Substitutions in a minibinder against Paenibacillus pullulanase

The target is pullulanase from Paenibacillus, possibly a single domain of it: MDIRYLYNLIEGHVILPSELIANVKLPNYEFVKFSNGYTGLIVETRCALNDGAIVDFTYYFDKQDKLLKLISQNGSLSEVLFDRELEVQKFMRDIKGKVPETV

The starting minibinder is: GRPPPIPPEDLSEILSLLLRSGATADEAARVLAAILSGENRVELASEDEDTVIVVEVRRENGRVTIYLERVPRRQ

Backbone model:
Amino acid sequence: MDIRYLYNLIEGHVILPSELIANVKLPNYEFVKFSNGYTGLIVETRCALNDGAIVDFTYYFDKQDKLLKLISQNGSLSEVLFDRELEVQKFMRDIKGKVPETV
Amino acid sequence: GRPPPIPPEDLSEILSLLLRSGATADEAARVLAAILSGENRVELASEDEDTVIVVEVRRENGRVTIYLERVPRRQ
Repeated sequence: MDIRYLYNLIEGHVILPSELIANVKLPNYEFVKFSNGYTGLIVETRCALNDGAIVDFTYYFDKQDKLLKLISQNGSLSEVLFDRELEVQKFMRDIKGKVPETV
Repeated sequence: GRPPPIPPEDLSEILSLLLRSGATADEAARVLAAILSGENRVELASEDEDTVIVVEVRRENGRVTIYLERVPRRQ
């Protein structure tokens, strides 16, 4: 059981908003846009993949600039690629399954 | 008629984020001036002499969105 893994899920930065915005200079990024949302910054990027597909990524951050959720949109297909609360819940269930629960 | 002003705390966050992303103080000041004047488009320097970074301020559904795109320099 690794408390450092849980710490990194809650307190670590997966990616910084400033890193995403700087990515506008990379050739496969068509644009970056950002706005303030209710819980923190929202950053949307449009990326061209090698096969010509255009995928939109939406990053939701908390007020400490830590990633809460990442969603991709490819045409009509929307997918949640990362959800911090779900990842913490999965980790907590895995810990409980490895350590017998006392009454 | 005029769009409502951007709240000061949101403006501070926008400028701080641009600076941390590599904008100069002069470039951030030009974005600030554009926002305050109600203009919606600013060209910033890029590292490549053949391109510029276009920053556009959009007001959508009561939110301010900052849009960035690298485009070829016209002249």

Every structure and outcome here comes from computer prediction, with nothing measured in an experiment.

The first mutant, S21G+L68M, has far stronger predicted binding than the starting design. In binder helix 1, S21 hydrogen-bonds to the backbone of target S18 and rests against target I21, whereas glycine only grazes them. In strand 3, M68 keeps leucine's backbone hydrogen bond to target V32 and its packing against target V24 and F34, but loses target I21. Binder L17 also shifts toward target S35, and binder R20 gains a hydrogen bond to target N36, suggesting that the helix settles differently. This mutant becomes the template, the design on which further substitutions are made.

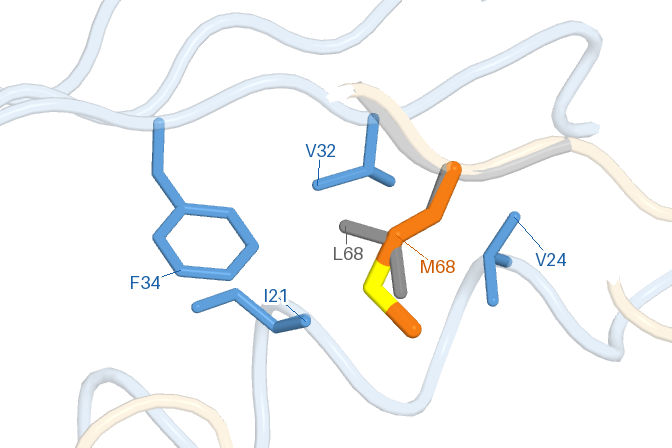
L68M, with the old side chain in gray, the new one in orange, and target I21, V24, V32 and F34 in blue. In every panel, a dashed line is a polar contact in that particular model; the description keeps to bonds found in a majority of the models.

With E47D+M68L, computed binding is about unchanged, and the template stays. Binder loop residue E47 scarcely reaches target K25, while D47 forms a salt bridge with it. Leucine at 68 makes the same contacts as methionine. A new salt bridge in a model evidently does not guarantee a gain.

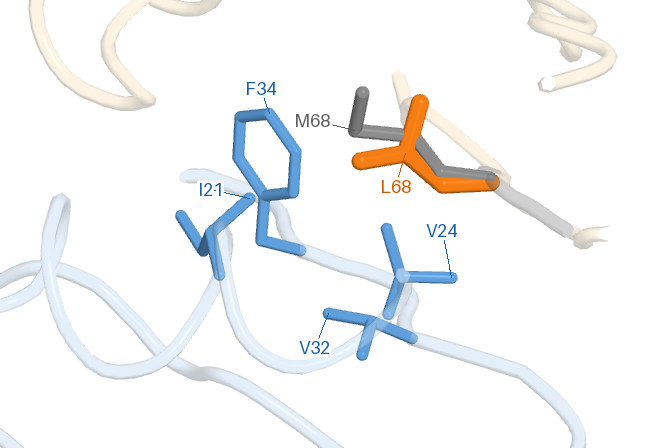
M68L beside target I21, V24, V32 and F34.

R20P+T65V ranks worse than the template. R20, in helix 1, hydrogen-bonds to target N36, lies against target L41 and forms a salt bridge with target D65. Proline keeps none of these interactions and tends to disturb helices. In strand 3, valine touches target K33 just as T65 does, so position 20 is the likelier cause, despite a new hydrogen bond from binder S16 to target N36.

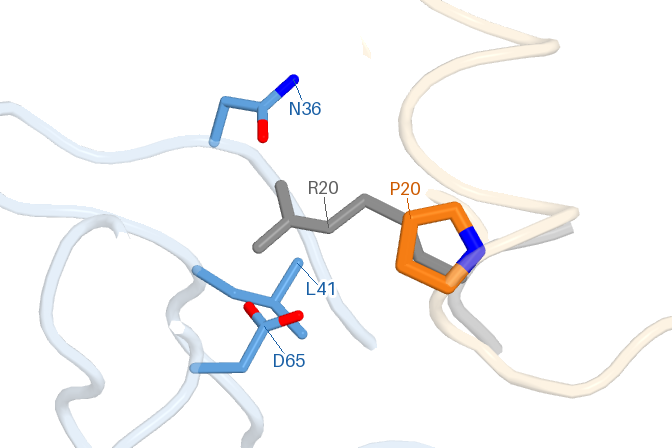
R20P with target N36, L41 and D65.

Predicted binding is far weaker for R20K+I66K, which cannot be placed reliably on the target. In the template, I66 of strand 3 pairs its backbone with that of target F34 and packs against the same residue. K20 preserves arginine's charge, but K66 brings a charge to a hydrophobic contact, plausibly the more damaging change.

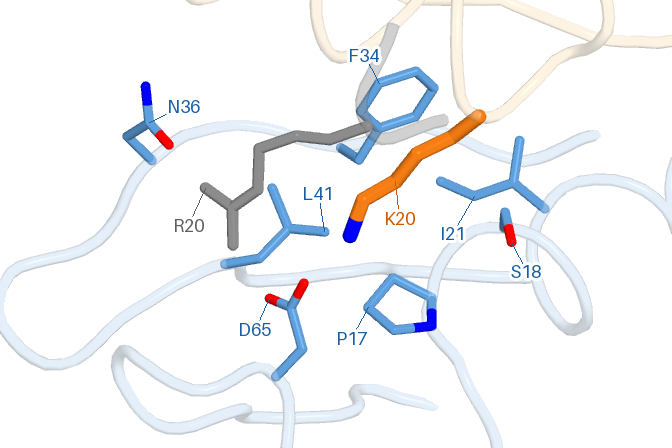
R20K overlaid on the template's pose, near target residues including N36, L41 and D65.

R20N+R70Y sends computed binding far down and leaves the pose uncertain. Asparagine is short and neutral, so it cannot reproduce R20's salt bridge to target D65. In strand 3, R70 lies along target K25 and hydrogen-bonds to the backbone of target K25 and L26. Arginine has several donor groups suited to backbone carbonyls, while tyrosine offers only a hydroxyl. Either substitution could account for the drop.

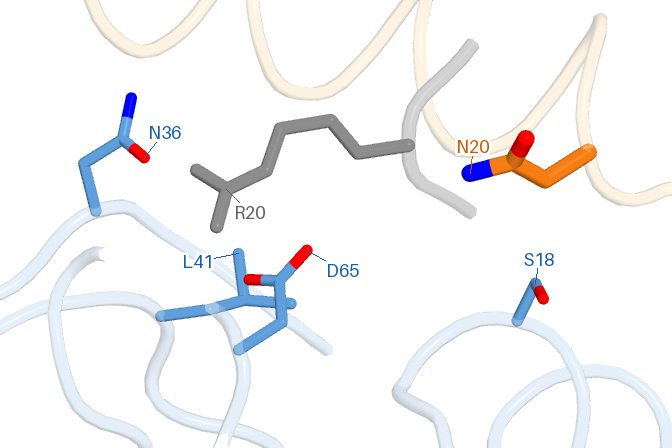
R20N superimposed on the template's pose, with target S18, N36, L41 and D65.

The mutant L17Y+I66Y ranks far worse. Both L17 in helix 1 and I66 in strand 3 press against target F34 in the template, and L17 also meets target S35 and N36. Two larger, more polar rings may not fit around the same phenylalanine, although there is no dependable pose in which to check this.

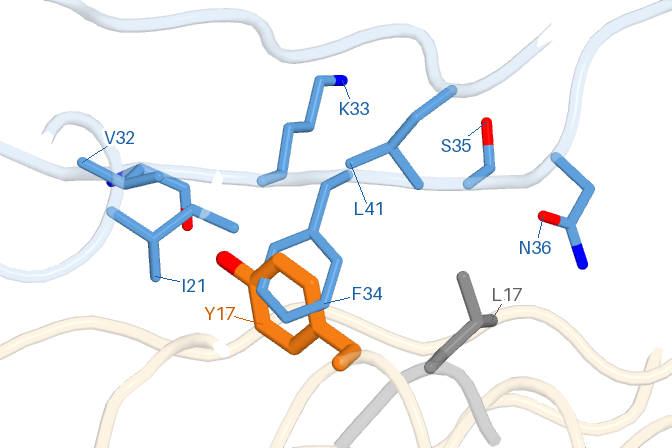
L17Y placed on the template's pose, among target residues including I21, F34, S35 and N36.

For R20T+M68V, predicted binding is weaker. Threonine in helix 1 gives up R20's interactions with target N36, L41 and D65 for only glancing contacts. Valine in strand 3 retains the backbone bond to target V32 and the packing against target V24, but no longer reaches target F34. Both side chains are shorter, and lost reach at either site may explain the result.

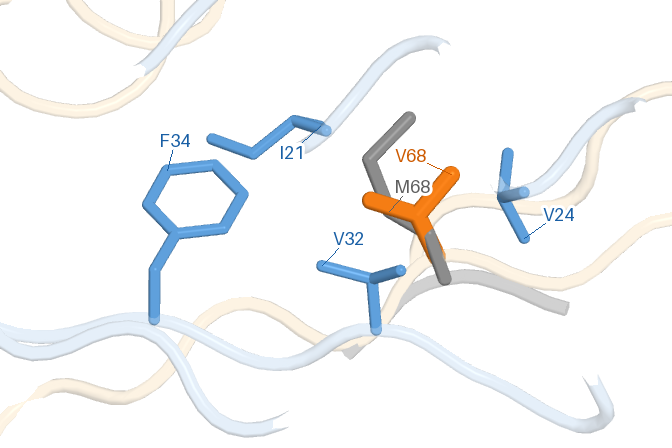
M68V next to target I21, V24, V32 and F34.

M68L alone ranks about level with the template, so M68 stays. Either residue contacts target V24 and F34 and bonds to the backbone of target V32, and the loss of binder Y67's contact with target F31 has no evident cost. This mutant differs from the starting design only by S21G, which assigns the first gain mainly to glycine. Removing the side chain may let the helix sit better, outweighing serine's hydrogen bond.

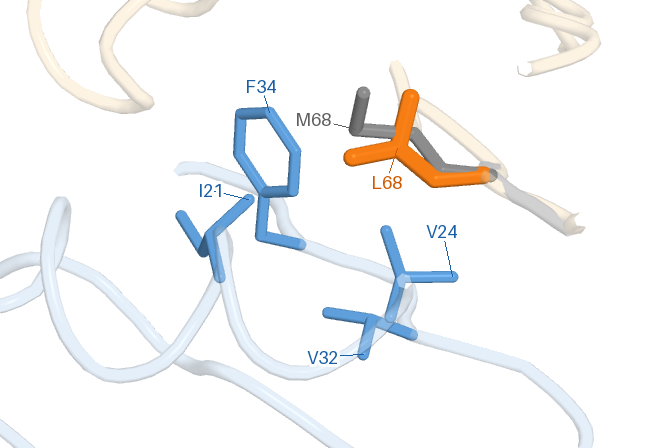
M68L facing target I21, V24, V32 and F34.

Computed binding goes up with A45P+E47D, both in a binder loop. D47 forms a salt bridge with target K25, and I53 in binder strand 2 now packs against that lysine too. Neither alanine nor proline at 45 makes a lasting target contact. Since E47D brings no gain alongside M68L, proline may help by stiffening the loop, alone or together with aspartate, but it is not tested separately. Both substitutions enter the template.

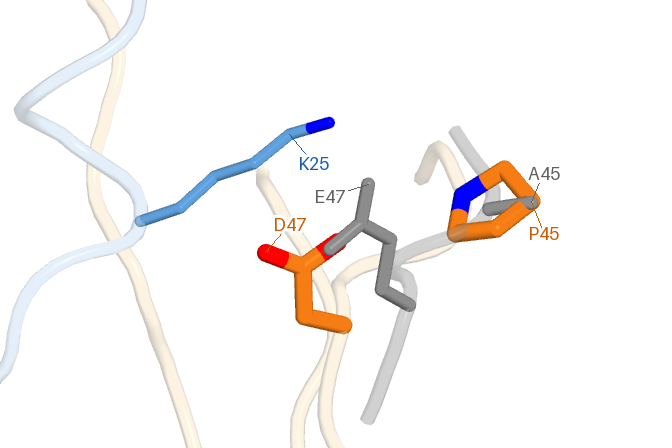
A45P and E47D, shown with target K25.

R63W+Y67Q, both in strand 3, ranks worse than this new template. Tryptophan trades R63's contact with target S35 for target N36, G37 and Y38. Glutamine still touches target F31 and K33, though without tyrosine's broad aromatic face. Elsewhere, binder I53 loses target V24 and K25, binder L17 loses target N36, and binder R58 comes near the like charge of target K33. These costs may outweigh whatever the tryptophan adds.

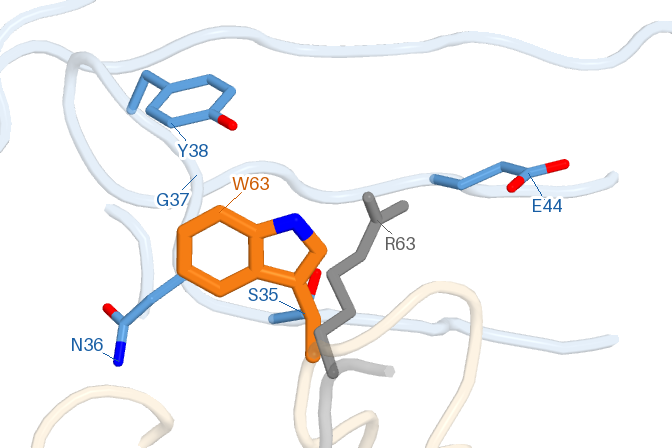
R63W with target S35, N36, G37, Y38 and E44.

With E13R+E60I, predicted binding is far weaker, and no trustworthy pose emerges. In the template, E13 of helix 1 hydrogen-bonds to target N36, and E60 of strand 2 forms a salt bridge with target K33. The mutant removes both acids and adds a positive charge, which probably suits this lysine-bearing surface poorly. The two effects cannot be separated.

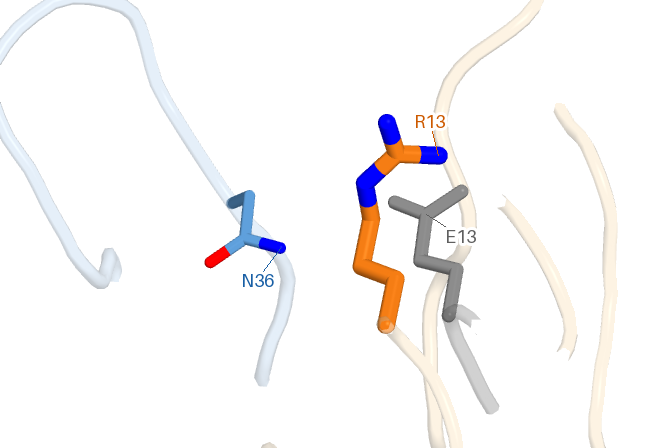
E13R beside target N36.

A23F makes predicted binding stronger. Alanine at this loop position has no consistent contact with the target, whereas phenylalanine reaches target F34, presumably adding favorable packing between hydrophobic rings. The gain comes even though binder M68 loses its own contact with F34 and binder R20 loses its hydrogen bond to target N36. F23 is carried forward in the template.

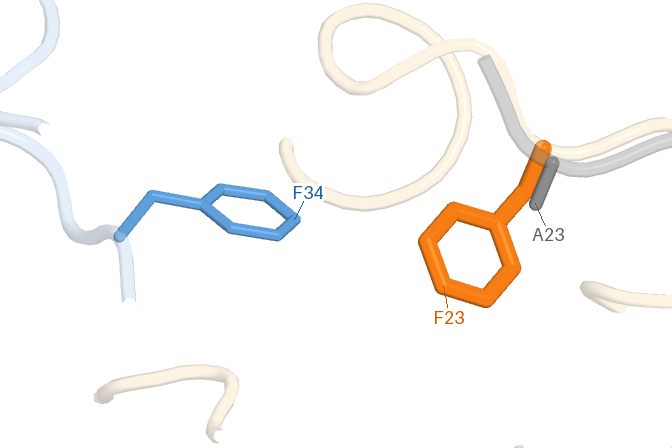
A23F and target F34.

L17Y, on its own, ranks far worse. Leucine in helix 1 sits against target F34 and S35. Tyrosine contacts target P17, I21, F34 and L41 and hydrogen-bonds to target D65, while binder R70 exchanges its packing against target K25 for a bond to the backbone of target V24. These contacts do not explain so large a drop, though the bigger ring may force a less favorable fit.

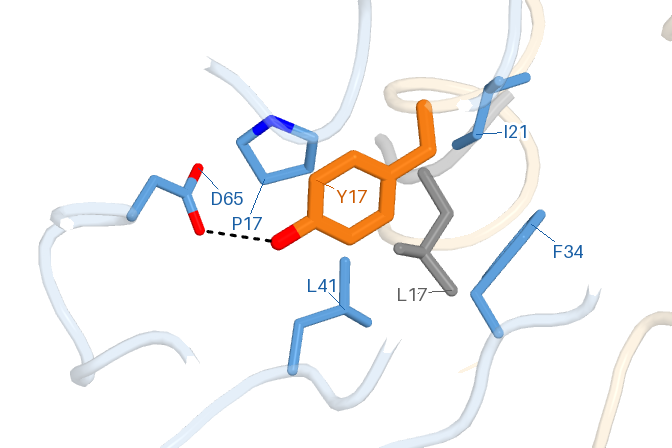
L17Y with target P17, I21, F34, L41 and D65, the template overlaid on the mutant's pose.

Computed binding goes down sharply for R20Y+R63I. Tyrosine in helix 1 loses R20's salt bridge to target D65 and its packing against target L41, and isoleucine in strand 3 only skims target S35, where R63 rests. Binder F23 also leaves target F34, and binder E13 approaches the like-charged target D65. Replacing the two arginines appears to unsettle the interface beyond their own sites.

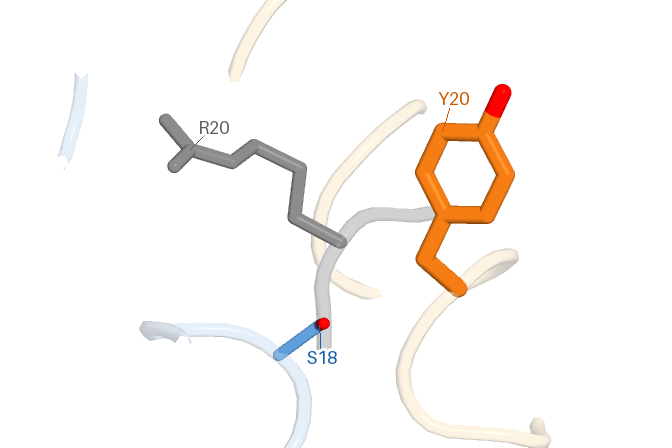
R20Y near target S18, with the template superimposed on the mutant's pose.

I66P+M68L gives far weaker predicted binding, with no reliable placement on the target. In the template, these strand 3 residues form backbone hydrogen bonds with target F34 and V32, respectively, as neighboring strands do in a sheet. Proline lacks an amide hydrogen and fits such pairing poorly. Because M68L is neutral in an earlier template, I66P is the probable cause.

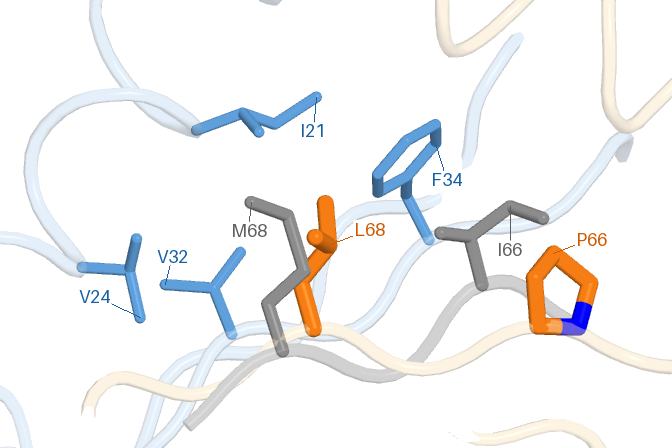
I66P and M68L laid onto the template's pose, with target I21, V24, V32 and F34.

The mutant L17S+D47S ranks far worse. Serine at 17 still touches target F34 but offers little hydrophobic surface. Binder R20, F23 and I53 lose their packing against target L41, F34 and V24, respectively, and new contacts elsewhere do not appear to compensate. Loop residue D47 only brushes target K25 in this template, as does its replacement, so the loss of leucine seems the more important change.

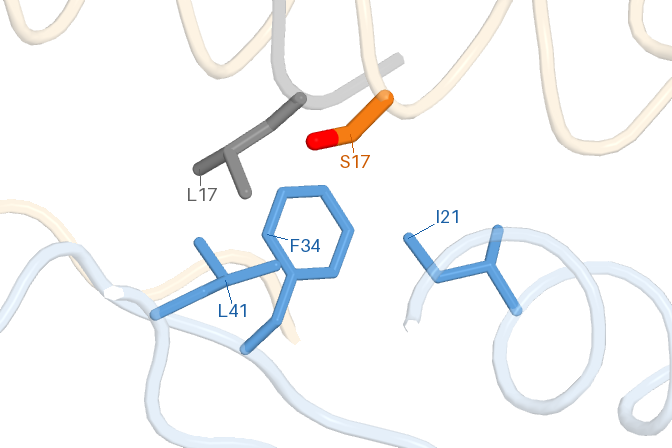
L17S with target I21, F34 and L41, the template laid onto the mutant's pose.

With L17F, computed binding goes far down. The mutant has no well-defined pose, so its contacts cannot be compared with leucine's packing against target F34 and S35. Phenylalanine is hydrophobic too, so that property alone is not enough. Taken with the tyrosine and serine mutants, this suggests that the site favors leucine's size and shape.

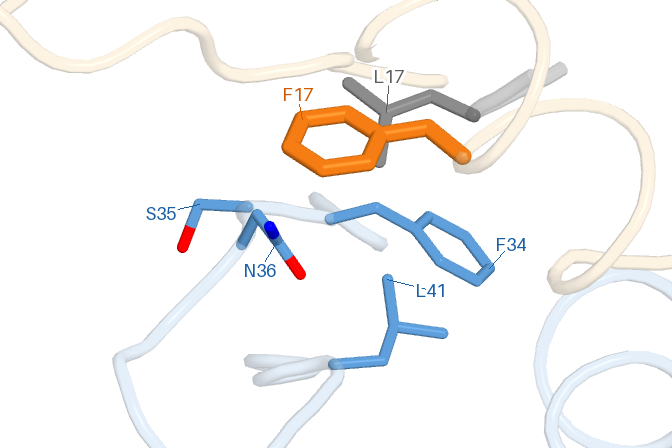
L17F alongside target F34, S35, N36 and L41.

Predicted binding for G21R+M68L is far weaker, and its position on the target is unresolved. G21 in helix 1 lies close to target S18, I21 and F34, where a long, charged side chain probably has no room. That reading agrees with glycine's advantage over even the small serine, and with the earlier tolerance of leucine at 68 in strand 3.

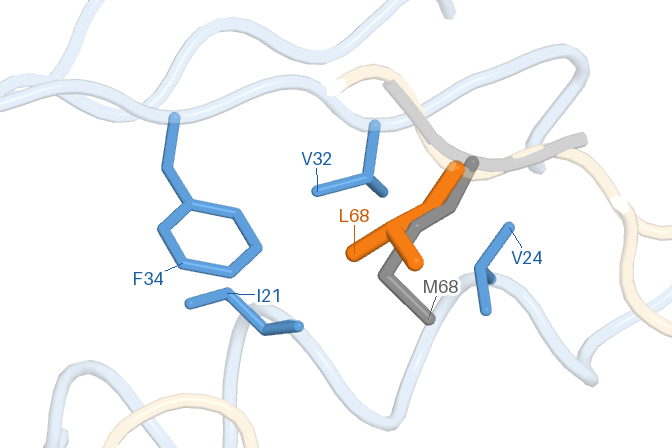
M68L overlaid on the template's pose, beside target I21, V24, V32 and F34.

E13D leaves computed binding essentially where it is, and the template is kept. In this template, E13 of helix 1 makes only marginal contact with target N36, and the shorter aspartate has no persistent contact. With the negative charge preserved, there seems to be little to lose.

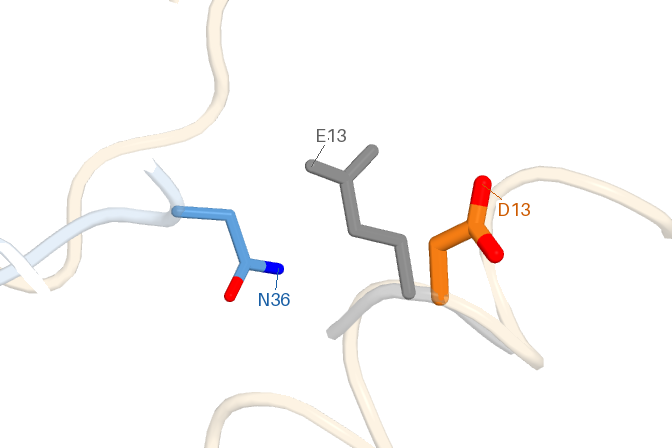
E13D next to target N36.

The best design overall carries S21G+A23F+A45P+E47D+L68M and ranks far better than the start, with a confidently predicted interface. Its sequence is: GRPPPIPPEDLSEILSLLLRGGFTADEAARVLAAILSGENRVELPSDDEDTVIVVEVRRENGRVTIYMERVPRRQ

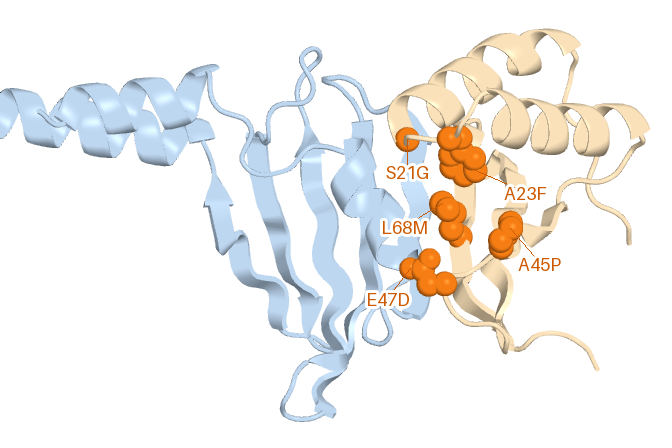
The whole final complex, with the target in pale blue, the binder in pale orange and the side chains that differ from the start as orange spheres.

The predictions favor a binder that pairs a strand with the target's backbone at V32 and F34 and surrounds target F34 with well-fitted hydrophobic side chains. Binder I66 and M68 supply the pairing, while L17, F23 and I66 supply that packing. Position 17 favors leucine over the alternatives tried, position 23 favors phenylalanine over alanine, and position 68, against target V24, accepts methionine or leucine. At binder position 21, glycine is preferred, apparently because the helix needs room.

Around this core, the favored design keeps binder R20 paired with target D65, R70 bonded to the backbone of target L26, and R63 against target S35. Binder T65 and Y67 cover target K33, with Y67 also on target F31, and binder I53 meets target V24 and K25. Support for these residues is less direct, since it comes from paired substitutions or from contacts alone. The binder's loop residues P45 and D47 are likewise favored as a pair.

The predictions argue against aromatic rings at binder position 17 and, from paired substitutions, against serine there, bulk at 21, proline, lysine or tyrosine at 66, replacing R20, and removing the acids at 13 and 60 together. Additional contacts are no sure guide to stronger predicted binding, so each substitution is best judged by what happens across the whole interface.